# Mutating a minibinder against a WYL domain-containing protein

The target was a WYL domain-containing protein from Actinomycetes.

Target sequence: MARQRTQRTGAVFLDPRGEDRSLRVTWHQESLLVVLSLWRDNVCAGTFRLAADEVPDLIEMLRKGLDESYDAARERVARADEAG

Starting binder: SELEELVAHLKRLLKITEKDIKATKALVKGLKEDIAEAKEEYAEEPSEEIKAEIENNKAAVKANKKYIAKLKPAAKDFENMIKLLERKIAKMRS

Here is the predicted structure of the unmutated complex.
Amino acid sequence: MARQRTQRTGAVFLDPRGEDRSLRVTWHQESLLVVLSLWRDNVCAGTFRLAADEVPDLIEMLRKGLDESYDAARERVARADEAG
Amino acid sequence: SELEELVAHLKRLLKITEKDIKATKALVKGLKEDIAEAKEEYAEEPSEEIKAEIENNKAAVKANKKYIAKLKPAAKDFENMIKLLERKIAKMRS
Repeated sequence: MARQRTQRTGAVFLDPRGEDRSLRVTWHQESLLVVLSLWRDNVCAGTFRLAADEVPDLIEMLRKGLDESYDAARERVARADEAG
Repeated sequence: SELEELVAHLKRLLKITEKDIKATKALVKGLKEDIAEAKEEYAEEPSEEIKAEIENNKAAVKANKKYIAKLKPAAKDFENMIKLLERKIAKMRS
């Protein structure tokens, strides 16, 4: 059966500590859930089920964190420029 | 040095910003494709659910385009800040 849109969206994010640690994120469209799981050496250490209606809030929080990082960098440059 | 560390930090933020712009543009493209598909479904079998999906996705396109428009000047600012600080570092070493 042809699907009208994305069948399932998922991503893997590597932990900076290495040692085969990852965050896996998978959409379960049929259940309106996003499953986040923590993995090490192909063993799942835990899961969290995020309701799809919470996704916009999570995105906004992450974008706000980036904005704050950008603003902090601008302030550091301004101080460095004034100090000469 | 502190200036050299700040330059490295800004270069990382610039790369993050460029990636964010690219990813957000890809998201907008996907939303537009979803809108086109939903419009075809609506033409075949109208429903309030499909109509609401189209409206929600149009709003998401608009919001994400605004976000891109904010990020582009920020990326340019980082480029200019890097150039400024690199000139300062070169002056201090001459």

All structures and binding effects here were computed rather than measured.

## Variant 1

Applied to the starting binder, the first parent, His9Phe + Thr24Lys + Asp34Met was predicted to strongly disfavor binding. In the binder's first helix, His9 had grazed target Ala73 and Arg76, Thr24 had grazed target Arg63, and Asp34 had rested against target Arg5. The variant could not be placed reliably, and no single mutation could be blamed.

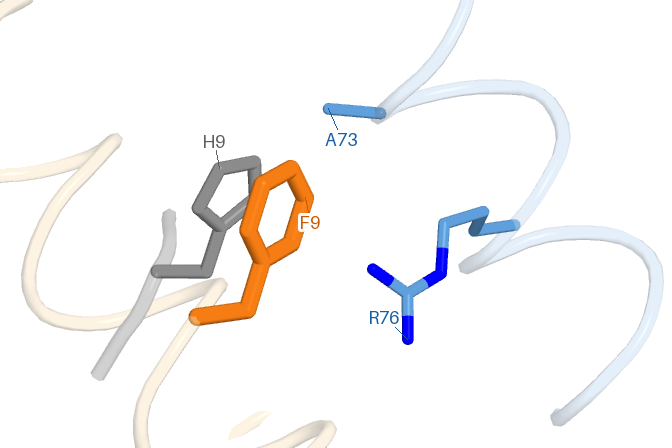
His9Phe beside target Ala73 and Arg76, with the old side chain gray, the new one orange and target residues blue. Throughout, dashed lines are the polar contacts of just the one model drawn; the discussion ignores those that don't recur across predictions.

## Variant 2

Predicted binding with Arg93Asn worsened. Neither side chain, at the end of the binder's second helix, kept contact with the target. Elsewhere, binder Leu13 and Thr17 lost their hold on target Tyr70, and binder Lys88 lost its hydrogen bond to the backbone of target Asp81. Local contacts did not explain these distant losses.

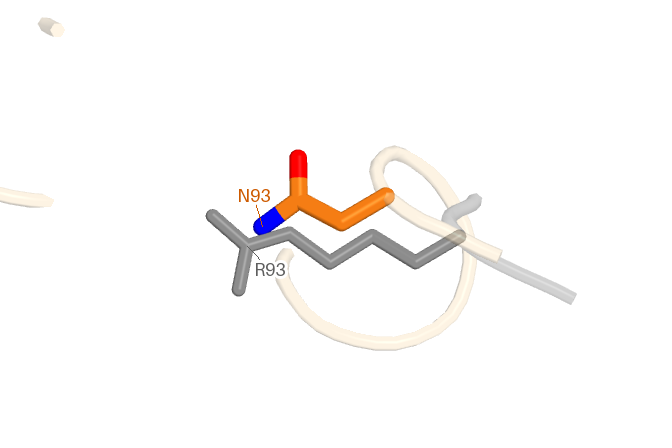
Arg93Asn, with no target residue close enough to be drawn.

## Variant 3

Ala23Asn + Ala52Glu was expected to leave the binder about as able to bind the target. Neither position engaged the target before or after, which probably explained the tolerance. The parent was kept.

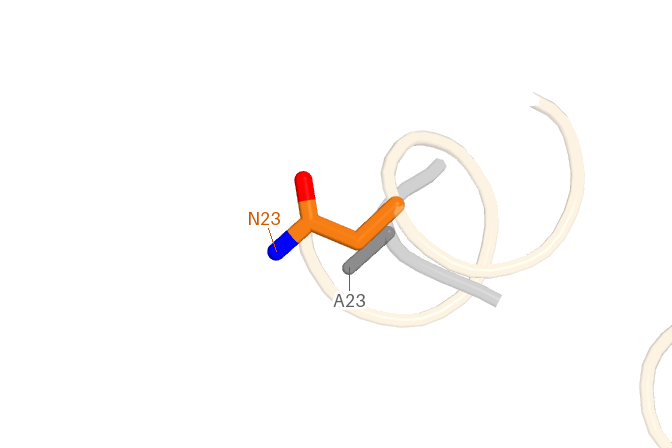
Ala23Asn, with no target residue near enough to show.

## Variant 4

Tyr67Met + Lys70Gly + Met81Ile was flagged as probably far looser than the parent. Along the second helix, binder Tyr67 had lain against target Arg63, Lys70 had formed a salt bridge with target Asp67, and Met81 had nestled against target Arg74 and Val77. No dependable pose emerged. Glycine removes the charge and tends to destabilize helices, but its share of the loss was unknown.

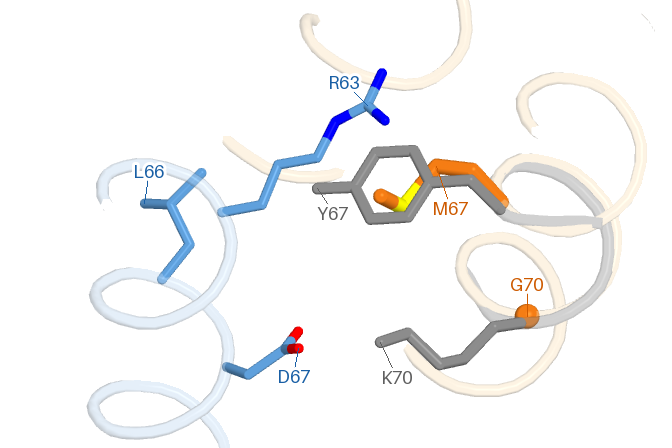
Tyr67Met and Lys70Gly near target Arg63, Leu66 and Asp67, with the variant laid onto the parent's pose.

## Variant 5

Applied to the parent, Lys88Asp was predicted to disfavor binding. Late in the second helix, binder Lys88 had formed a salt bridge and a backbone hydrogen bond with target Asp81 while touching target Gly84. The variant's placement was uncertain, plausibly because an attractive charge pair had become a repulsive one.

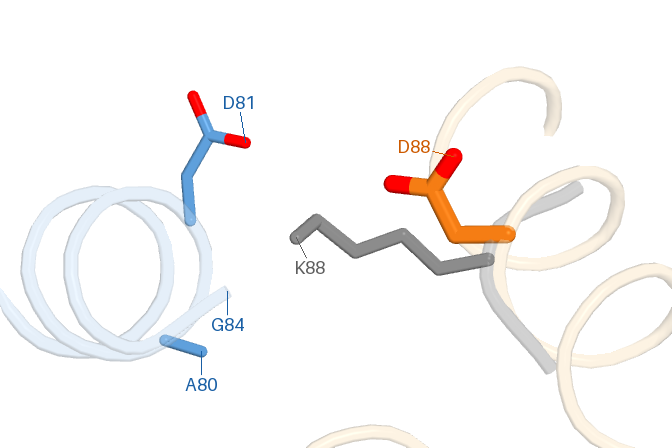
Lys88Asp near target Ala80, Asp81 and Gly84, with the variant laid onto the parent's pose.

## Variant 6

Modelled binding with Leu6Val + Glu37Asn worsened. Binder Leu6 had sat against target Arg76 and Val77, whereas Glu37 had only brushed target Arg5. Shorter valine may have fallen short of leucine's patch, although no trustworthy pose was available and the mutations were not separated.

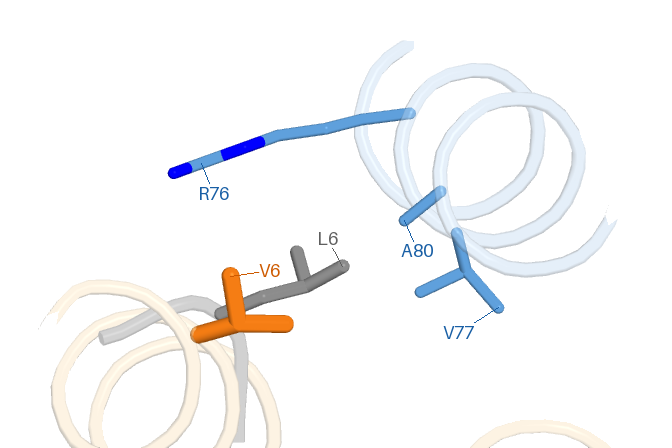
Leu6Val beside target Arg76, Val77 and Ala80.

## Variant 7

Leu6Trp + Lys88Tyr was expected to leave the binder much less able to bind the target. Again the complex could not be modelled with confidence. Tryptophan may have been too bulky beside target Arg76 and Val77, and tyrosine could not replace lysine's salt bridge to target Asp81.

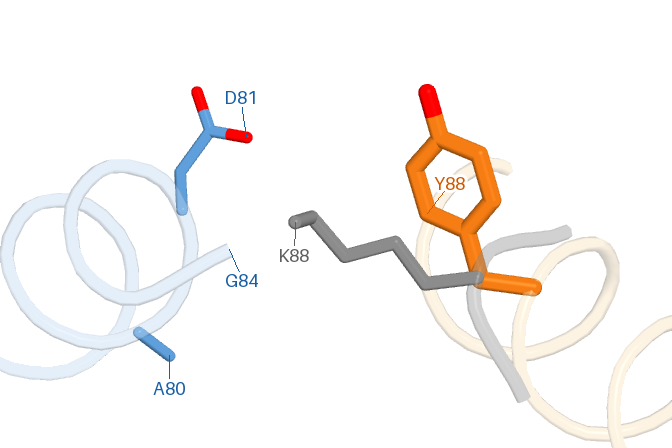
Lys88Tyr near target Ala80, Asp81 and Gly84, with the variant laid onto the parent's pose.

## Variant 8

Thr17Leu was flagged as probably tighter than the parent. In the first helix, binder Thr17 had hydrogen-bonded to target Tyr70, and leucine packed against that residue instead. Binder Leu13 also gained contact with target Ser69, and binder Phe78 with target Ala73, although Lys88 lost its backbone hydrogen bond. Covering the aromatic ring was apparently worth more than the polar bond. This variant became the parent.

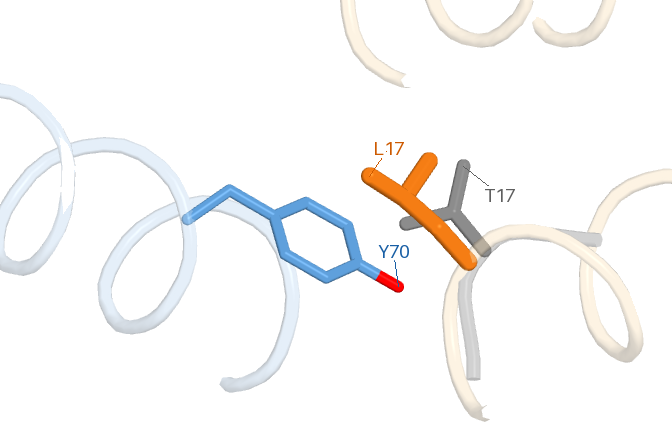
Thr17Leu beside target Tyr70.

## Variant 9

Applied to the new parent, Leu17Thr + Asp20His was predicted to strongly disfavor binding. The restored threonine only grazed target Tyr70, without its original hydrogen bond. Binder His20 skimmed target Leu66 and Tyr70 as aspartate had, and also brushed target Arg63. Lost nonpolar cover probably contributed, though histidine may have added a cost of its own.

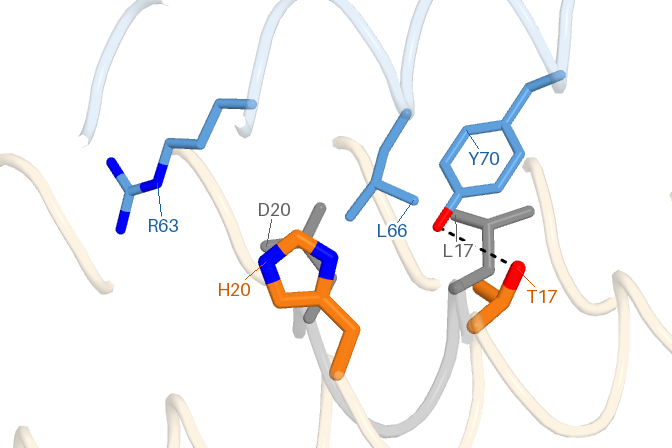
Leu17Thr and Asp20His near target Arg63, Leu66 and Tyr70.

## Variant 10

Predicted binding with Leu17Ile + Asp20Asn improved. Binder Ile17 kept the packing against target Tyr70, and Asn20, like aspartate, made only glancing contact with target Leu66 and Tyr70. Isoleucine may have fitted the ring better, but the contacts did not reveal the source of the gain. Both mutations were carried forward.

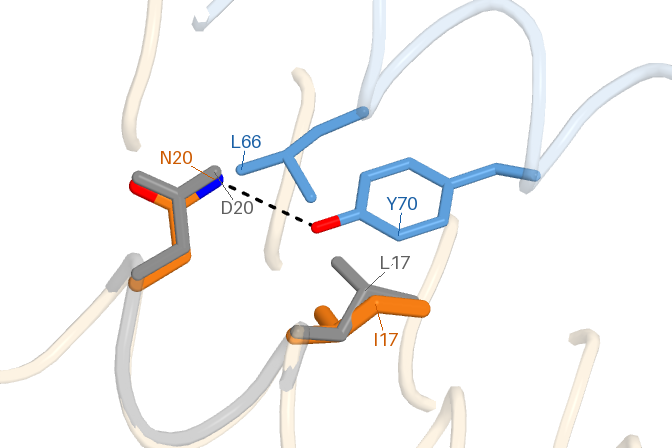
Leu17Ile and Asp20Asn near target Leu66 and Tyr70.

## Variant 11

Ala74Val + Phe78Glu was expected to leave the binder less able to bind the target. Binder Ala74 had only brushed target Arg74, and valine added packing against target Tyr70. One turn along, however, glutamate scarcely reached target Tyr70 and Ala73, which binder Phe78 had covered. Replacing a ring with a charge on this nonpolar patch was the likelier cost.

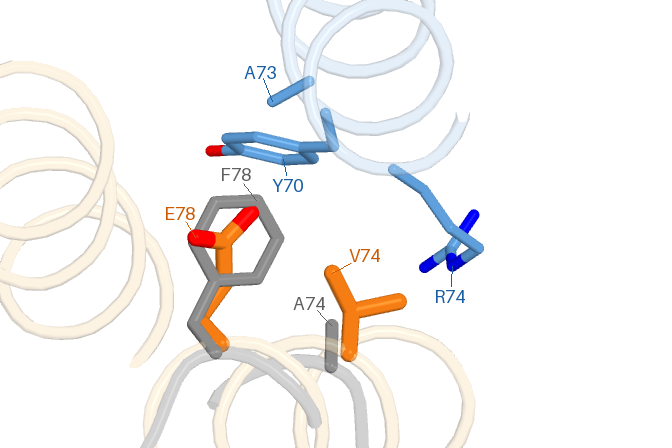
Ala74Val and Phe78Glu near target Tyr70, Ala73 and Arg74.

## Variant 12

Tyr67Met + Ala74Pro + Leu84Ala was flagged as probably looser than the parent. Binder Met67 still lay against target Arg63 but lacked the hydrogen bond that tyrosine by then made to target Asp67. Binder Ala84 gave up leucine's faint contact with target Asp81, and binder Asn64 lost its bond to target Arg63. Proline, which like alanine only grazed target Arg74, may also have strained the second helix.

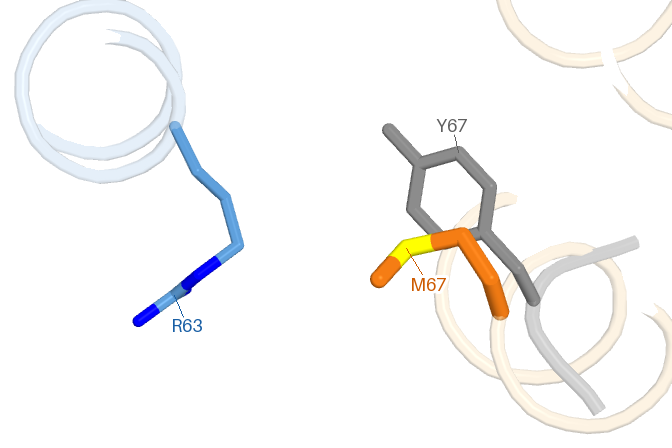
Tyr67Met beside target Arg63, with the old binder laid onto the new pose.

## Variant 13

Applied to the parent, Ile17Glu + Asn64Gly was predicted to strongly disfavor binding. Binder Glu17 both contacted and hydrogen-bonded to target Tyr70, while glycine abolished the bond from binder Asn64 to target Arg63. Partly burying a charge against the ring may have been costly, as may a mid-helix glycine.

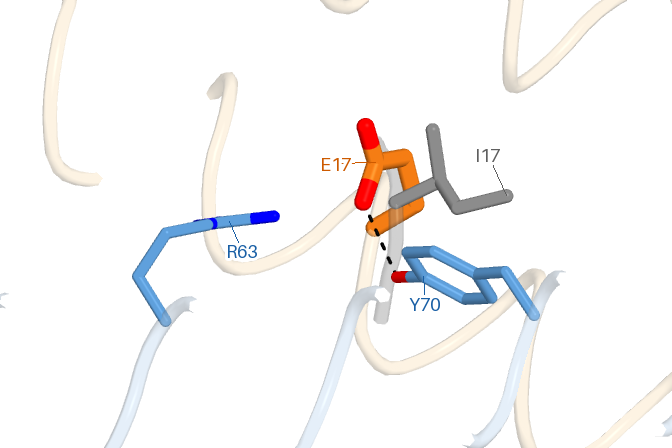
Ile17Glu near target Arg63 and Tyr70.

## Variant 14

Modelled binding with Asn20Asp + Ala23Asn + Ala74Arg improved. Binder Asp20 only brushed target Leu66, and Asn23 stayed clear of the target. Binder Arg74 reached much further than alanine, lying against target Tyr70 and forming a salt bridge with target Asp71. Binder Leu85 gained contact with target Val77 and Lys88 regained its backbone bond to target Asp81, though Asn64 released target Arg63.

Arginine was the likeliest contributor, since its long stem and charged tip suit a ring beside an acid, but it was never tested alone. All three mutations entered the parent.

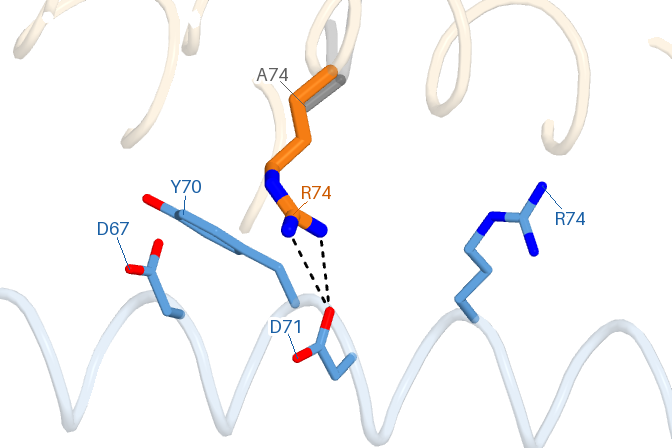
Ala74Arg among target Asp67, Tyr70, Asp71 and Arg74.

## Variant 15

His9Asn + Phe78Tyr was expected to leave the binder much less able to bind the target. Binder Asn9 grazed target Ala73 and Arg76 as histidine had. Binder Tyr78 stayed against target Tyr70 and hydrogen-bonded to its backbone, but lost phenylalanine's packing with target Ala73. Binder Leu13 lost target Ser69 and Lys88 lost its backbone bonds, despite new polar contacts elsewhere. The added hydroxyl may have disturbed a snug nonpolar fit, though Asn9 could not be excluded.

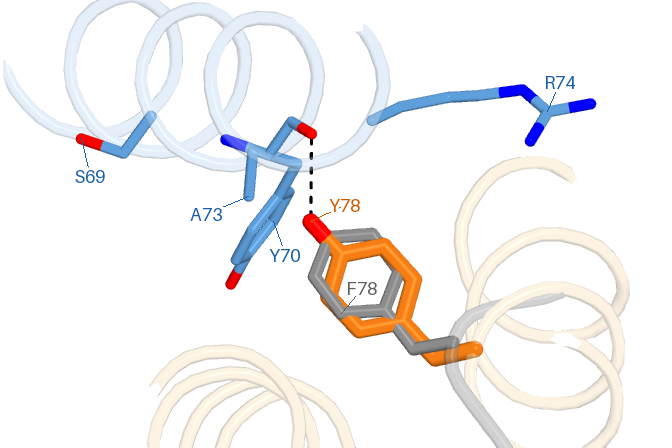
Phe78Tyr among target Ser69, Tyr70, Ala73 and Arg74.

## Variant 16

Leu6Lys was flagged as probably looser than the parent. Where binder Leu6 had fitted against target Arg76 and Val77, lysine merely skimmed target Arg76 and Ala80. Binder Lys88 also lost its backbone bonds to target Ala80 and Asp81. A positive charge probably suited neither the valine nor the neighboring arginine.

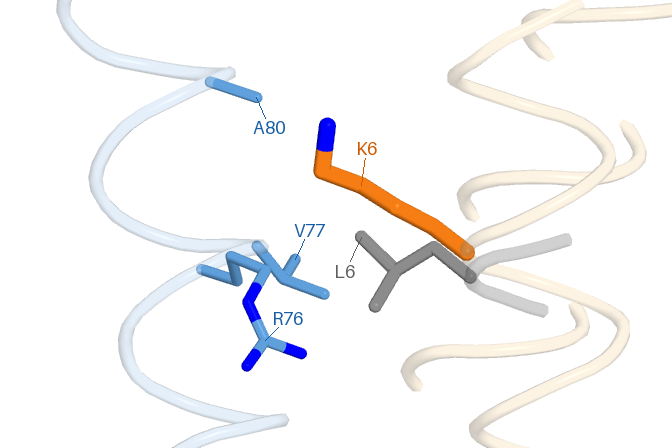
Leu6Lys near target Arg76, Val77 and Ala80.

## Variant 17

Applied to the parent, Leu10Phe + Tyr67Met + Met81Leu was predicted to strongly disfavor binding. Binder Phe10 kept leucine's contact with target Val77 and added target Ala73. Met67 stayed against target Arg63, and Leu81 against target Arg74 and Val77. Yet the pose shifted, separating binder Phe78 from target Ala73 and binder Leu85 from target Val77. New salt bridges to target Arg3 and Arg63 did not compensate. The reshaped side chains may have crowded the interface.

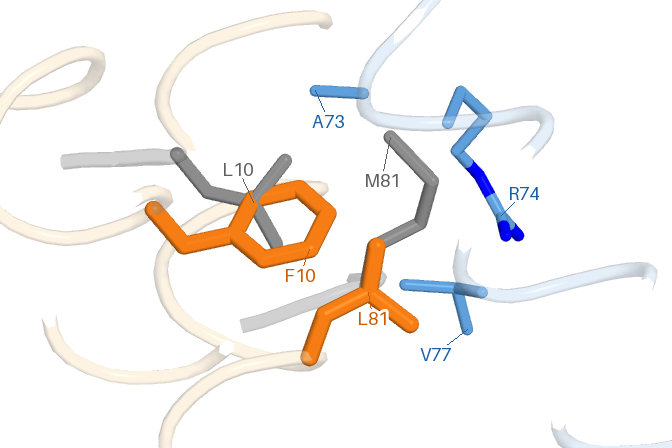
Leu10Phe and Met81Leu near target Ala73, Arg74 and Val77.

## What the predictions favored

Variant 14 was the best overall, differing from the start by Thr17Ile + Ala23Asn + Ala74Arg. Its predicted binding was far better, with a confidently modelled interface.

Final binder: SELEELVAHLKRLLKIIEKDIKNTKALVKGLKEDIAEAKEEYAEEPSEEIKAEIENNKAAVKANKKYIAKLKPRAKDFENMIKLLERKIAKMRS

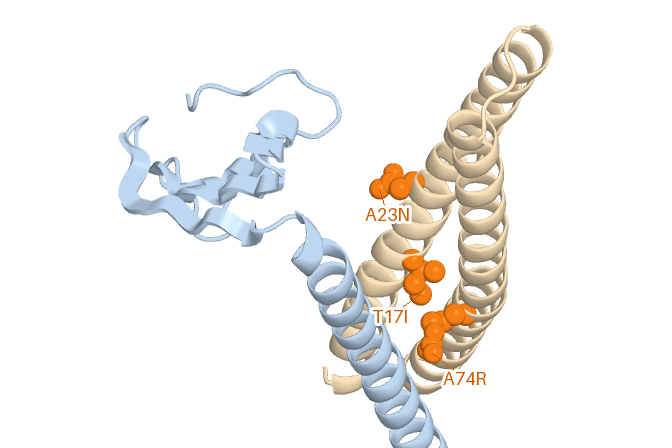
The final complex, with the target pale blue, the binder pale orange and side chains that differ from the start as orange spheres.

The predictions favored nonpolar cover along one target helix. Target Tyr70 was central, surrounded by binder Leu13, Ile17, Phe78 and the stem of Arg74. Position 17 did best with leucine or isoleucine, and position 78 with phenylalanine, which also covered target Ala73. Binder Leu6, Leu10, Met81 and Leu85 enclosed target Val77, while binder Tyr67 lay against target Arg63.

Around this core, the models favored complementary charges: binder Lys70 with target Asp67, binder Arg74 with target Asp71, binder Asp77 with target Arg74, and binder Lys88 with target Asp81.

Single mutations argued against lysine at binder position 6, aspartate at 88 and, less explicably, asparagine at 93. Combined mutations suggested avoiding polar groups at 17 and 78, larger rings at 6 and 10, methionine at 67, and glycine or proline within the helices. Extra hydrogen bonds did not make up for lost nonpolar fit in these predictions.